# Fitting a nanobody to a DUF4406 domain

The target is a DUF4406 domain-containing protein from Oscillospiraceae; the name marks a family whose function is not yet assigned.

Target sequence: MQEKRTLYLAGKITGDPYYFTKFYNAQKKLEEGGFIVVNPALLPAEGFTWEAYMRMSGAMLAECAEVCFLPDWKESKGAKYEFGEAMAQNKPFFFFADWERTQEETGKYECTAEKTDKIAFQCFACGKINVFPATHADGNTCKYCGGGLKAIGYAKKTEGSRNAEK

The binder is a nanobody, a single antibody domain that reaches its target mainly through three loops, CDR1 to CDR3. Both chains are numbered sequentially.

Starting design: DVQLQESGGGSVQAGGSLTLSCTASGLYRKNSQDGWYRQAPGKERELIATIVSEFPDFYKDSVQGRFIITRDNTGDNTKSTVTLQMNRLKPEDTAVYYCNTRTANSPLRTWGQGTRVTVSS

Predicted starting complex, target first:
């Protein structure tokens, strides 16, 4: 059974001299978002036929719960094939550019004892922190696992919010 | 708990239209990716449309031009609603239709229980 957080990363490798860094940077951001990323750019750079790389990548895609497409995926014969495979296997998917934009728009919050218009909750099941507006705080569940929540204080948006880097 | 409720299913003659709605409670949904899937008898569940914010980002070829996914982020917002307008329905569209959502801050999707659509010839 696939893990719900597992994510195959699809994008242009052939013809991009910077493909490794591109995939790695995307992987790190997605991991910060809670995904378990399977990154095909970690396969050896040479030593196999294109068909062999596609078979290895196909197995990775099949085992993941979801697929994420990098912005350049339409320029890639392999990534376009993988889009067709995701459709044939009924895999959920999303586009990295859209996901990254929603992360930046959402921003980041820090827990504080000082009263704000946001309430911080901790999940009983997974321990992760959830933030909701005080006006809509009741009736929510953990956005990571669906578990119950316990209010632990207020949240305030961090100055100059950014994703963590690695 | 985030809960999704599909509504609007039912029986319709071929060539007709139906509107499905997916309401979410307990979660602000503004920046989520939402999708509609369907499962015909004896078949696997298939993705048919997705929307991010207010902009559709995918339609399956078999529904392109007939189905329209929209999200209403305005009005008296006690609940968030995503809609699937299904036009020129065919018997092949007969299935249980499921919505799902994934908010910007979670890798997890929440699924509805499904609503049945039957299209008779």
């Amino acid at each position: 059974m696939q893990e719900k957080r597992t994510l195959y990363l699809a994008g242009k490798i052939t013809g991009d001299p910077y493909y490794f860094t591109k995939f790695y940077n995307a992987q790190k951001k997605l991991e910060e978002g809670g995904f378990i990323v399977v990154n095909p750019a970690l396969l050896p750079a040479e030593g196999f036929t294109w068909e062999a790389y596609m078979r290895m990548s196909g197995a990775m895609l099949a085992e993941c719960a979801e697929v994420c497409f990098l912005p350049d995926w339409k320029e890639s014969k392999g990534a376009k094939y993988e889009f067709g495979e995701a459709m044939a296997q009924n895999k959920p998917f999303f586009f990295f550019a859209d996901w990254e934009r929603t992360q930046e728009e959402t921003g980041k919050y820090e827990c504080t004892a000082e009263k704000t218009d946001k309430i911080a909750f901790q999940c009983f099941a997974c321990g992760k922190i959830n933030v909701f507006p005080a006006t809509h705080a009741d009736g929510n569940t953990c956005k990571y696992c669906g578990g119950g929540l316990k209010a632990i204080g207020y949240a305030k948006k961090t100055e100059g919010s950014r994703n963590a880097e690695k | 708990d985030v809960q999704l409720q599909e509504s609007g299913g039912g029986s319709v003659q071929a060539g007709g239209s139906l509107t499905l709605s997916c309401t979410a409670s307990g979660l602000y949904r503004k920046n989520s990716q939402d999708g509609w899937y369907r499962q015909a008898p004896g078949k696997e569940r298939e993705l048919i449309a997705t929307i991010v914010s207010e902009f559709p980002d995918f339609y399956k070829d078999s529904v392109q031009g007939r189905f329209i996914i929209t999200r209403d982020n305005t009005g008296d917002n006690t609940k968030s609603t995503v809609t699937l307008q299904m036009n020129r329905l065919k018997p092949e569209d007969t299935a249980v239709y499921y919505c799902n959502t994934r908010t910007a801050n979670s890798p997890l999707r929440t699924w509805g229980q499904g609503t049945r659509v039957t299209v008779s010839s």

The modelled site centers on a greasy strand of the target, F93, F94 and F95, with F83 and M87 beside it. Polar and charged groups surround this patch: E66, N90, D98, T102 and Q103. In the starting design, the binder's CDR2 residue F58 packs against F83, M87 and F93, while its CDR3 arginines R102 and R109 both form salt bridges with E66.

Both the structures and the verdicts on binding here are computed from predicted models, and none of it has been measured.

## 1. P107N

This design replaces a CDR3 proline with asparagine, and predicted binding is greatly reduced against the starting design, which stays the best so far. P107 packs against the target's R5, G34 and F35. The model does not settle N107 into a reliable position, so the contacts cannot say what goes wrong. One possibility is that asparagine, being polar, replaces proline's greasy contact with F35 poorly in this setting.

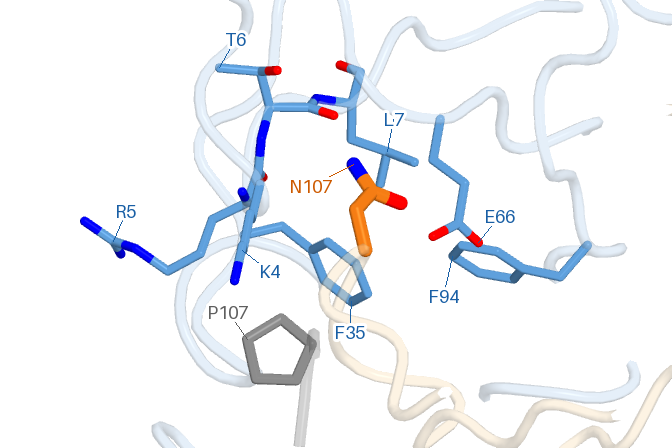
Close-up of P107N, with the old side chain gray, the new one orange and target residues including R5, F35 and E66 blue; the variant is laid onto the earlier design's pose. Throughout, dashed lines are the polar contacts of just the one model drawn; the description keeps to bonds found in a majority of the models.

## 2. P56E/R102F

Two substitutions arrive together here, P56E in CDR2 and R102F in CDR3. Predicted binding is again greatly reduced, and the starting design remains the best. P56 has no lasting contact with the target, whereas R102 pairs with E66 and packs on F94. Neither new side chain is placed reliably, so the loss cannot be assigned to one or the other. Phenylalanine has no charge to offer E66, which may contribute.

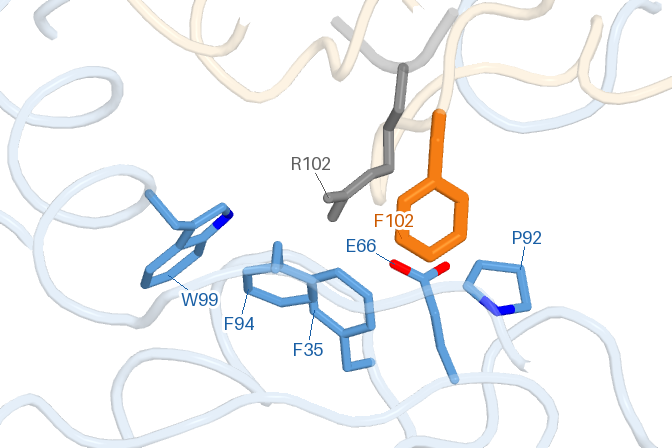
Close-up of R102F, laid onto the earlier design's pose, with the target's F35, E66, P92, F94 and W99.

## 3. P56E/A104L

P56E returns, now beside A104L in CDR3. Predicted binding is improved, and both substitutions are carried forward. E56 forms a salt bridge with the target's K74, where proline made no steady contact. A104 touches T102 and bonds through its backbone to Q103; L104 gives up that bond and packs on T102 and T106. The binder also shifts, losing the hydrogen bonds from E44 and R45 to N90 while L47 gains one through its backbone. A new charge pair and a larger greasy side chain plausibly both help, but their shares cannot be separated.

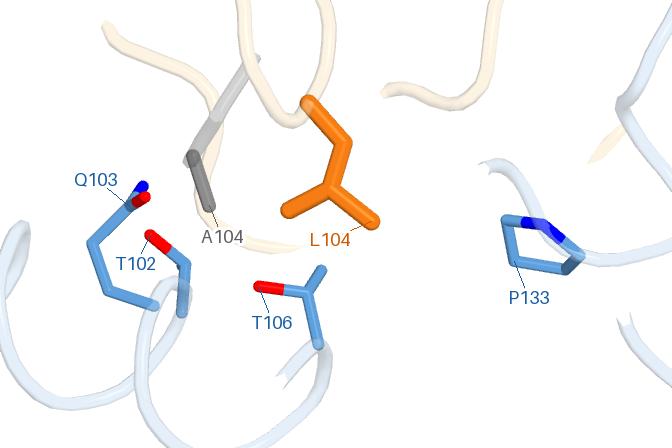
Close-up of A104L with the target's T102, Q103, T106 and P133.

## 4. R102F/N105T

R102F is tried on the new background, together with N105T, also in CDR3. Predicted binding is greatly reduced, so the best design so far keeps R102 and N105. There, R102 packs on F35 and F94 and pairs with E66, while N105 makes only slight contact with Q103. Both replacements are left without a dependable position. Losing the charge opposite E66 may matter, but the model does not show it directly.

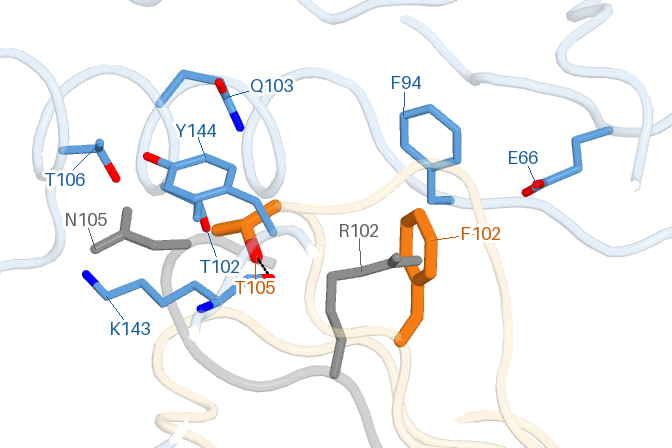
Close-up of N105T and R102F with target residues including E66, F94, T102 and K143.

## 5. Q33N/R102F/P107N

This design combines Q33N in CDR1 with R102F and P107N in CDR3. Predicted binding is improved, and all three substitutions are carried forward. F102 keeps the packing on F35 and F94 but loses the salt bridge to E66. N107 still packs on F35, and its side chain now hydrogen-bonds to W99 and to the backbone of G33. N33 only grazes F93 and F94, where Q33 packed on F94. The new hydrogen bonds from N107 may offset the lost charge pair, though the three changes are not tested apart on this background.

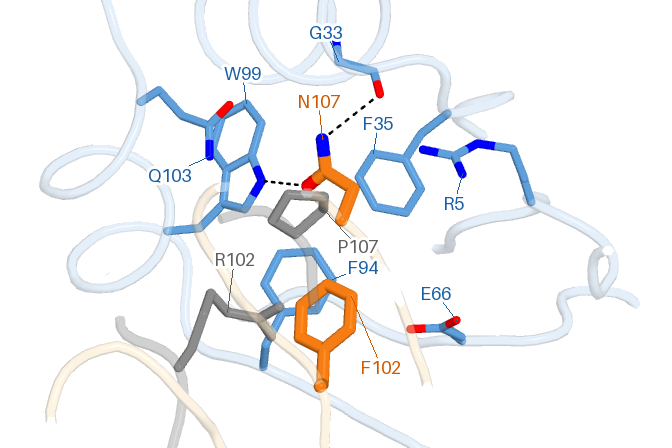
Close-up of P107N and R102F with target residues including G33, F35, E66, F94 and W99.

## 6. Y28D/K30R/F102Y

Two CDR1 substitutions, Y28D and K30R, join F102Y in CDR3. Predicted binding is greatly reduced, and none is kept. Y28 packs on the target's G139, and D28 makes no steady contact. K30 has none to lose at this stage, and R30 finds none. Y102 still packs on F94 but no longer on F35. Reduced aromatic packing at positions 28 and 102 may explain part of the drop, without showing which counts more.

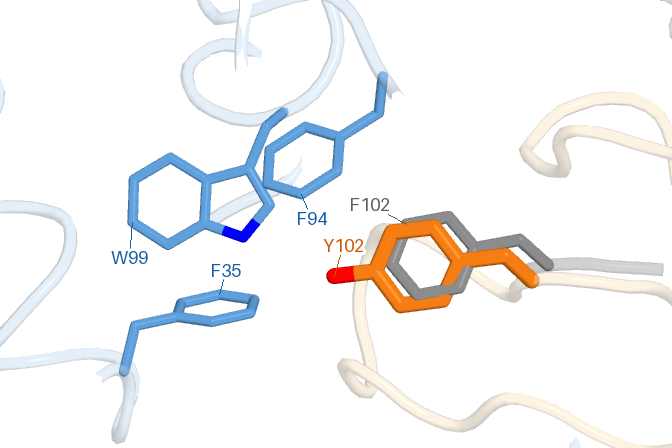
Close-up of F102Y with the target's F35, F94 and W99.

## 7. V52M

A single CDR2 substitution, V52M, leaves predicted binding improved, and M52 is carried forward. Valine and methionine both pack on F93 and F95. Nearby, the binder's E54 gains a salt bridge with the target's R101, although it also sits close to the like-charged D98. Methionine is longer and more flexible than valine, which may let it fill the space beside the two phenylalanines better.

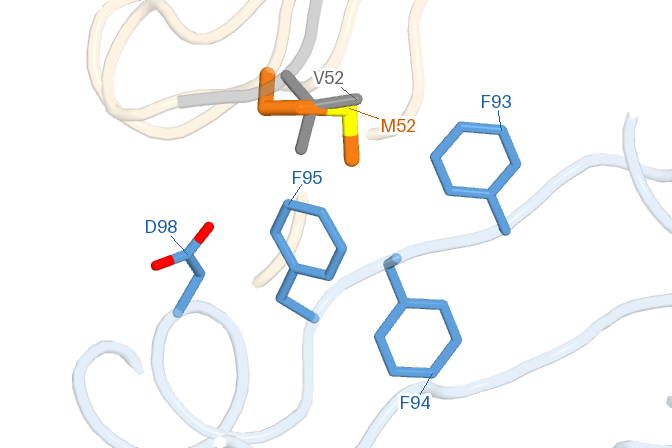
Close-up of V52M with the target's F93, F94, F95 and D98.

## 8. N31Y/S53I

N31Y in CDR1 is paired with S53I in CDR2. Predicted binding is reduced, and the best design so far is unchanged. N31 packs on T102, and its side chain hydrogen-bonds to N140 and to the backbone of D138. Y31 trades these bonds for one to E105, with packing on T102 and T106. S53 hydrogen-bonds to D98, which I53 only grazes. Isoleucine's side chain cannot hydrogen-bond, a likely handicap beside an aspartate, but the pair leaves the blame shared.

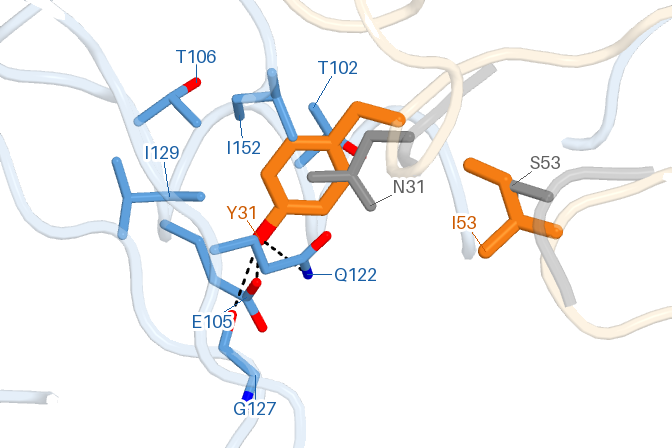
Close-up of N31Y and S53I, with the old binder laid onto the new pose and target residues including T102, E105 and T106.

## 9. D34M/S53I

S53I now comes with D34M in CDR1, and predicted binding is reduced; neither is kept. Position 34 has no steady target contact before or after. I53 packs on D98 but cannot replace the hydrogen bond made by S53. The binder shifts, and Y28 gains packing on F132 and N140, yet this does not rescue the design. The lost polar contact at D98 is the clearest candidate cause.

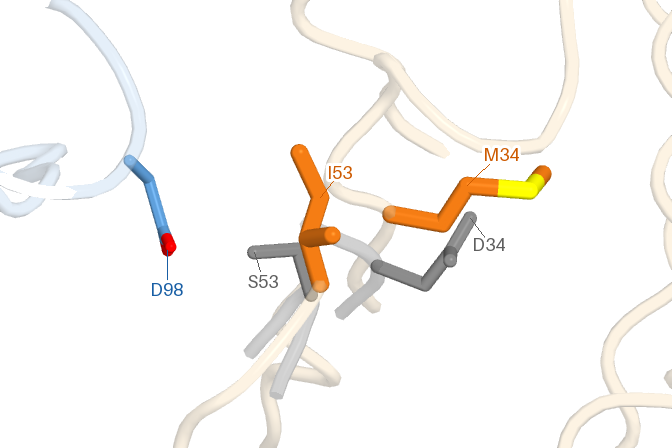
Close-up of S53I and D34M with the target's D98.

## 10. N31Y/S53I/N105T

Here N31Y and S53I are joined by N105T. Predicted binding is reduced, and the best design so far stands. In that design N105 is well engaged: it packs on T102 and N140, bonds to T102 through its backbone, and reaches T141 with its side chain. T105 packs on Y144 instead. Y31 again swaps the D138 and N140 bonds for E105, and I53 loses its bond to D98. Fewer polar contacts across the three positions may explain the result, with no single culprit.

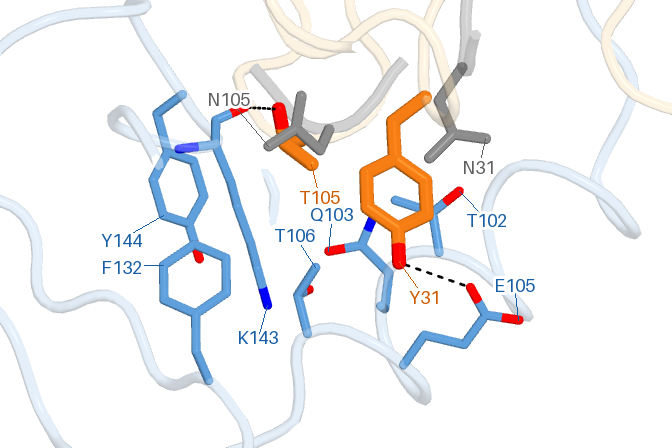
Close-up of N105T and N31Y with target residues including T102, E105, T106 and Y144.

## 11. S53I

S53I is made alone, and predicted binding is greatly reduced, so S53 stays. The side chain still packs on D98, but the hydrogen bond is gone. L47 gains packing on F93 and F55 on F95, while T50 loses F93 and F58 loses F95. With no other substitution present, the drop belongs to S53I, and the natural inference is that a greasy side chain suits D98 poorly.

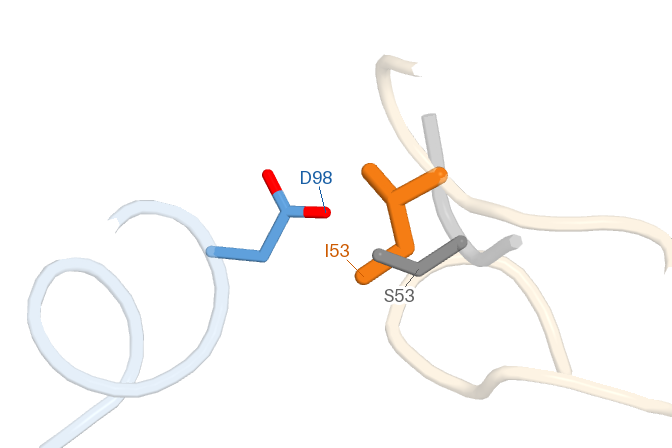
Close-up of S53I with the target's D98.

## 12. L104I

L104I changes only the shape of a greasy CDR3 side chain. Predicted binding is greatly reduced, and L104 is retained. Leucine packs on D98, W99 and T102 and bonds to W99 through its backbone; isoleucine keeps only T102. The binder's pose shifts too. Isoleucine branches closer to the backbone, so it may fit this spot less well despite its equal size.

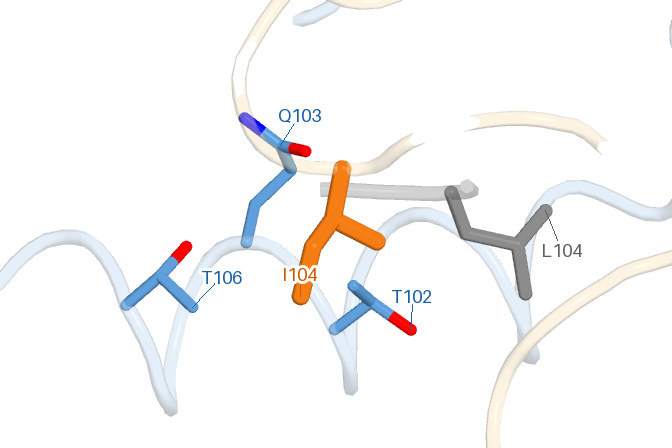
Close-up of L104I, with the old binder laid onto the new pose and the target's T102, Q103 and T106.

## 13. N105T/R109E

N105T is combined with R109E, also in CDR3. Predicted binding is greatly reduced, and neither is kept. R109 forms a salt bridge with E66 and packs on P92, despite lying near the like-charged R5. Neither new side chain has a reliable modelled position. Reversing the charge at 109 would set glutamate against E66, a plausible source of repulsion, though N105T may also contribute.

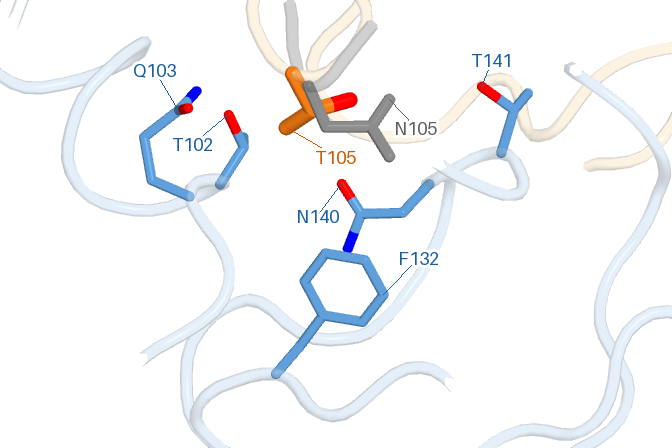
Close-up of N105T, laid onto the earlier design's pose, with the target's T102, Q103, F132, N140 and T141.

## 14. S53T/L104A/N105G

This design makes three side-chain changes, S53T, L104A and N105G. Predicted binding is greatly reduced, and all three are dropped. T53 keeps a hydroxyl group but makes no steady contact with D98. A104 still packs on W99 and T102, though not on D98, and G105 retains only a backbone bond, now to K143. The smaller residues at 104 and 105 probably cover less of the target, but the effects are not separated.

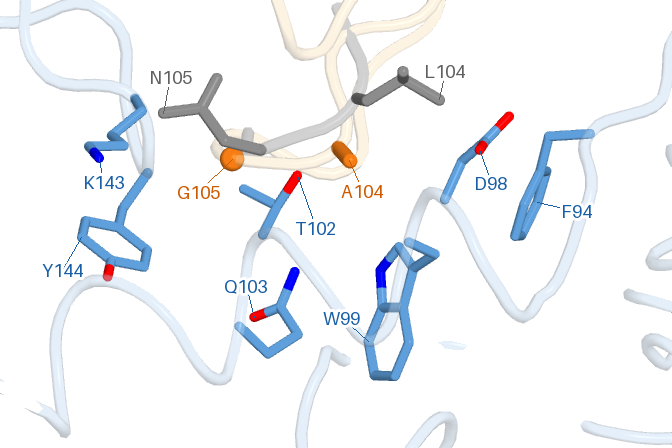
Close-up of L104A and N105G with target residues including D98, W99, T102 and K143.

## 15. K30H/E54Q/F102R

The substitutions are K30H in CDR1, E54Q in CDR2 and F102R in CDR3. Predicted binding is greatly reduced, and the best design so far is kept. R102 does regain a salt bridge with E66 while packing on F35 and F94. Against that, H30 loses K30's salt bridge with D138, Q54 loses E54's with R101, and the shifted pose breaks the E56 pairing with K74. Three charge pairs lost for one gained may account for the drop.

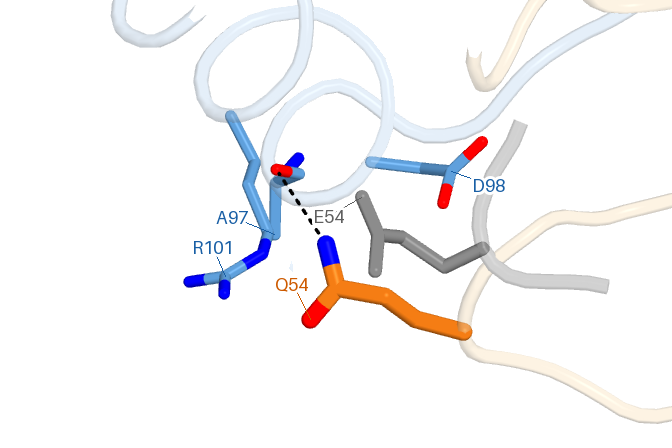
Close-up of E54Q, with the old binder laid onto the new pose and the target's A97, D98 and R101.

## The best design

The overall best is the design completed by V52M. It carries Q33N, V52M, P56E, R102F, A104L and P107N, and its predicted binding is greatly improved over the starting design.

Final design: DVQLQESGGGSVQAGGSLTLSCTASGLYRKNSNDGWYRQAPGKERELIATIMSEFEDFYKDSVQGRFIITRDNTGDNTKSTVTLQMNRLKPEDTAVYYCNTFTLNSNLRTWGQGTRVTVSS

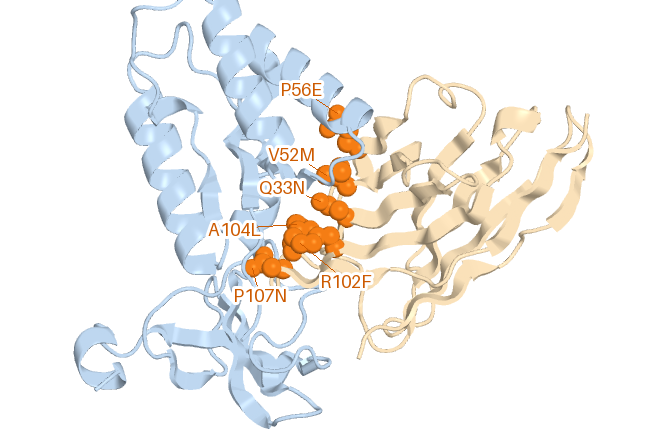
The whole final complex, with the target pale blue, the binder pale orange and the side chains that differ from the start shown as orange spheres.

## What this target wants from a binder

The predictions favor greasy side chains against the phenylalanine strand. M52 beats V52 in a direct test, and F58 packs there throughout the best design. L104 is equally particular: isoleucine alone costs a great deal, and alanine fails in company.

Around that patch, the predictions favor small polar groups and matched charges. S53 should keep its hydrogen bond to D98; isoleucine is harmful by itself, and threonine appears only in a failed combination. N31 and N105 supply polar contacts near D138 to T141, and every design that replaces either is predicted to bind worse, though always with other changes present. R109 opposite E66, E54 beside R101, K30 beside D138 and E56 beside K74 are sensible charge pairs to preserve, but none is proven individually.

Positions 102 and 107 depend on context. F102 and N107 sit in the best design, yet R102F fails in two earlier combinations and P107N fails alone on the starting design. They are best treated as a set with the surrounding residues. The main things to avoid are a greasy side chain facing D98, a reshaped or shortened residue at 104, and, more tentatively, a negative charge facing E66.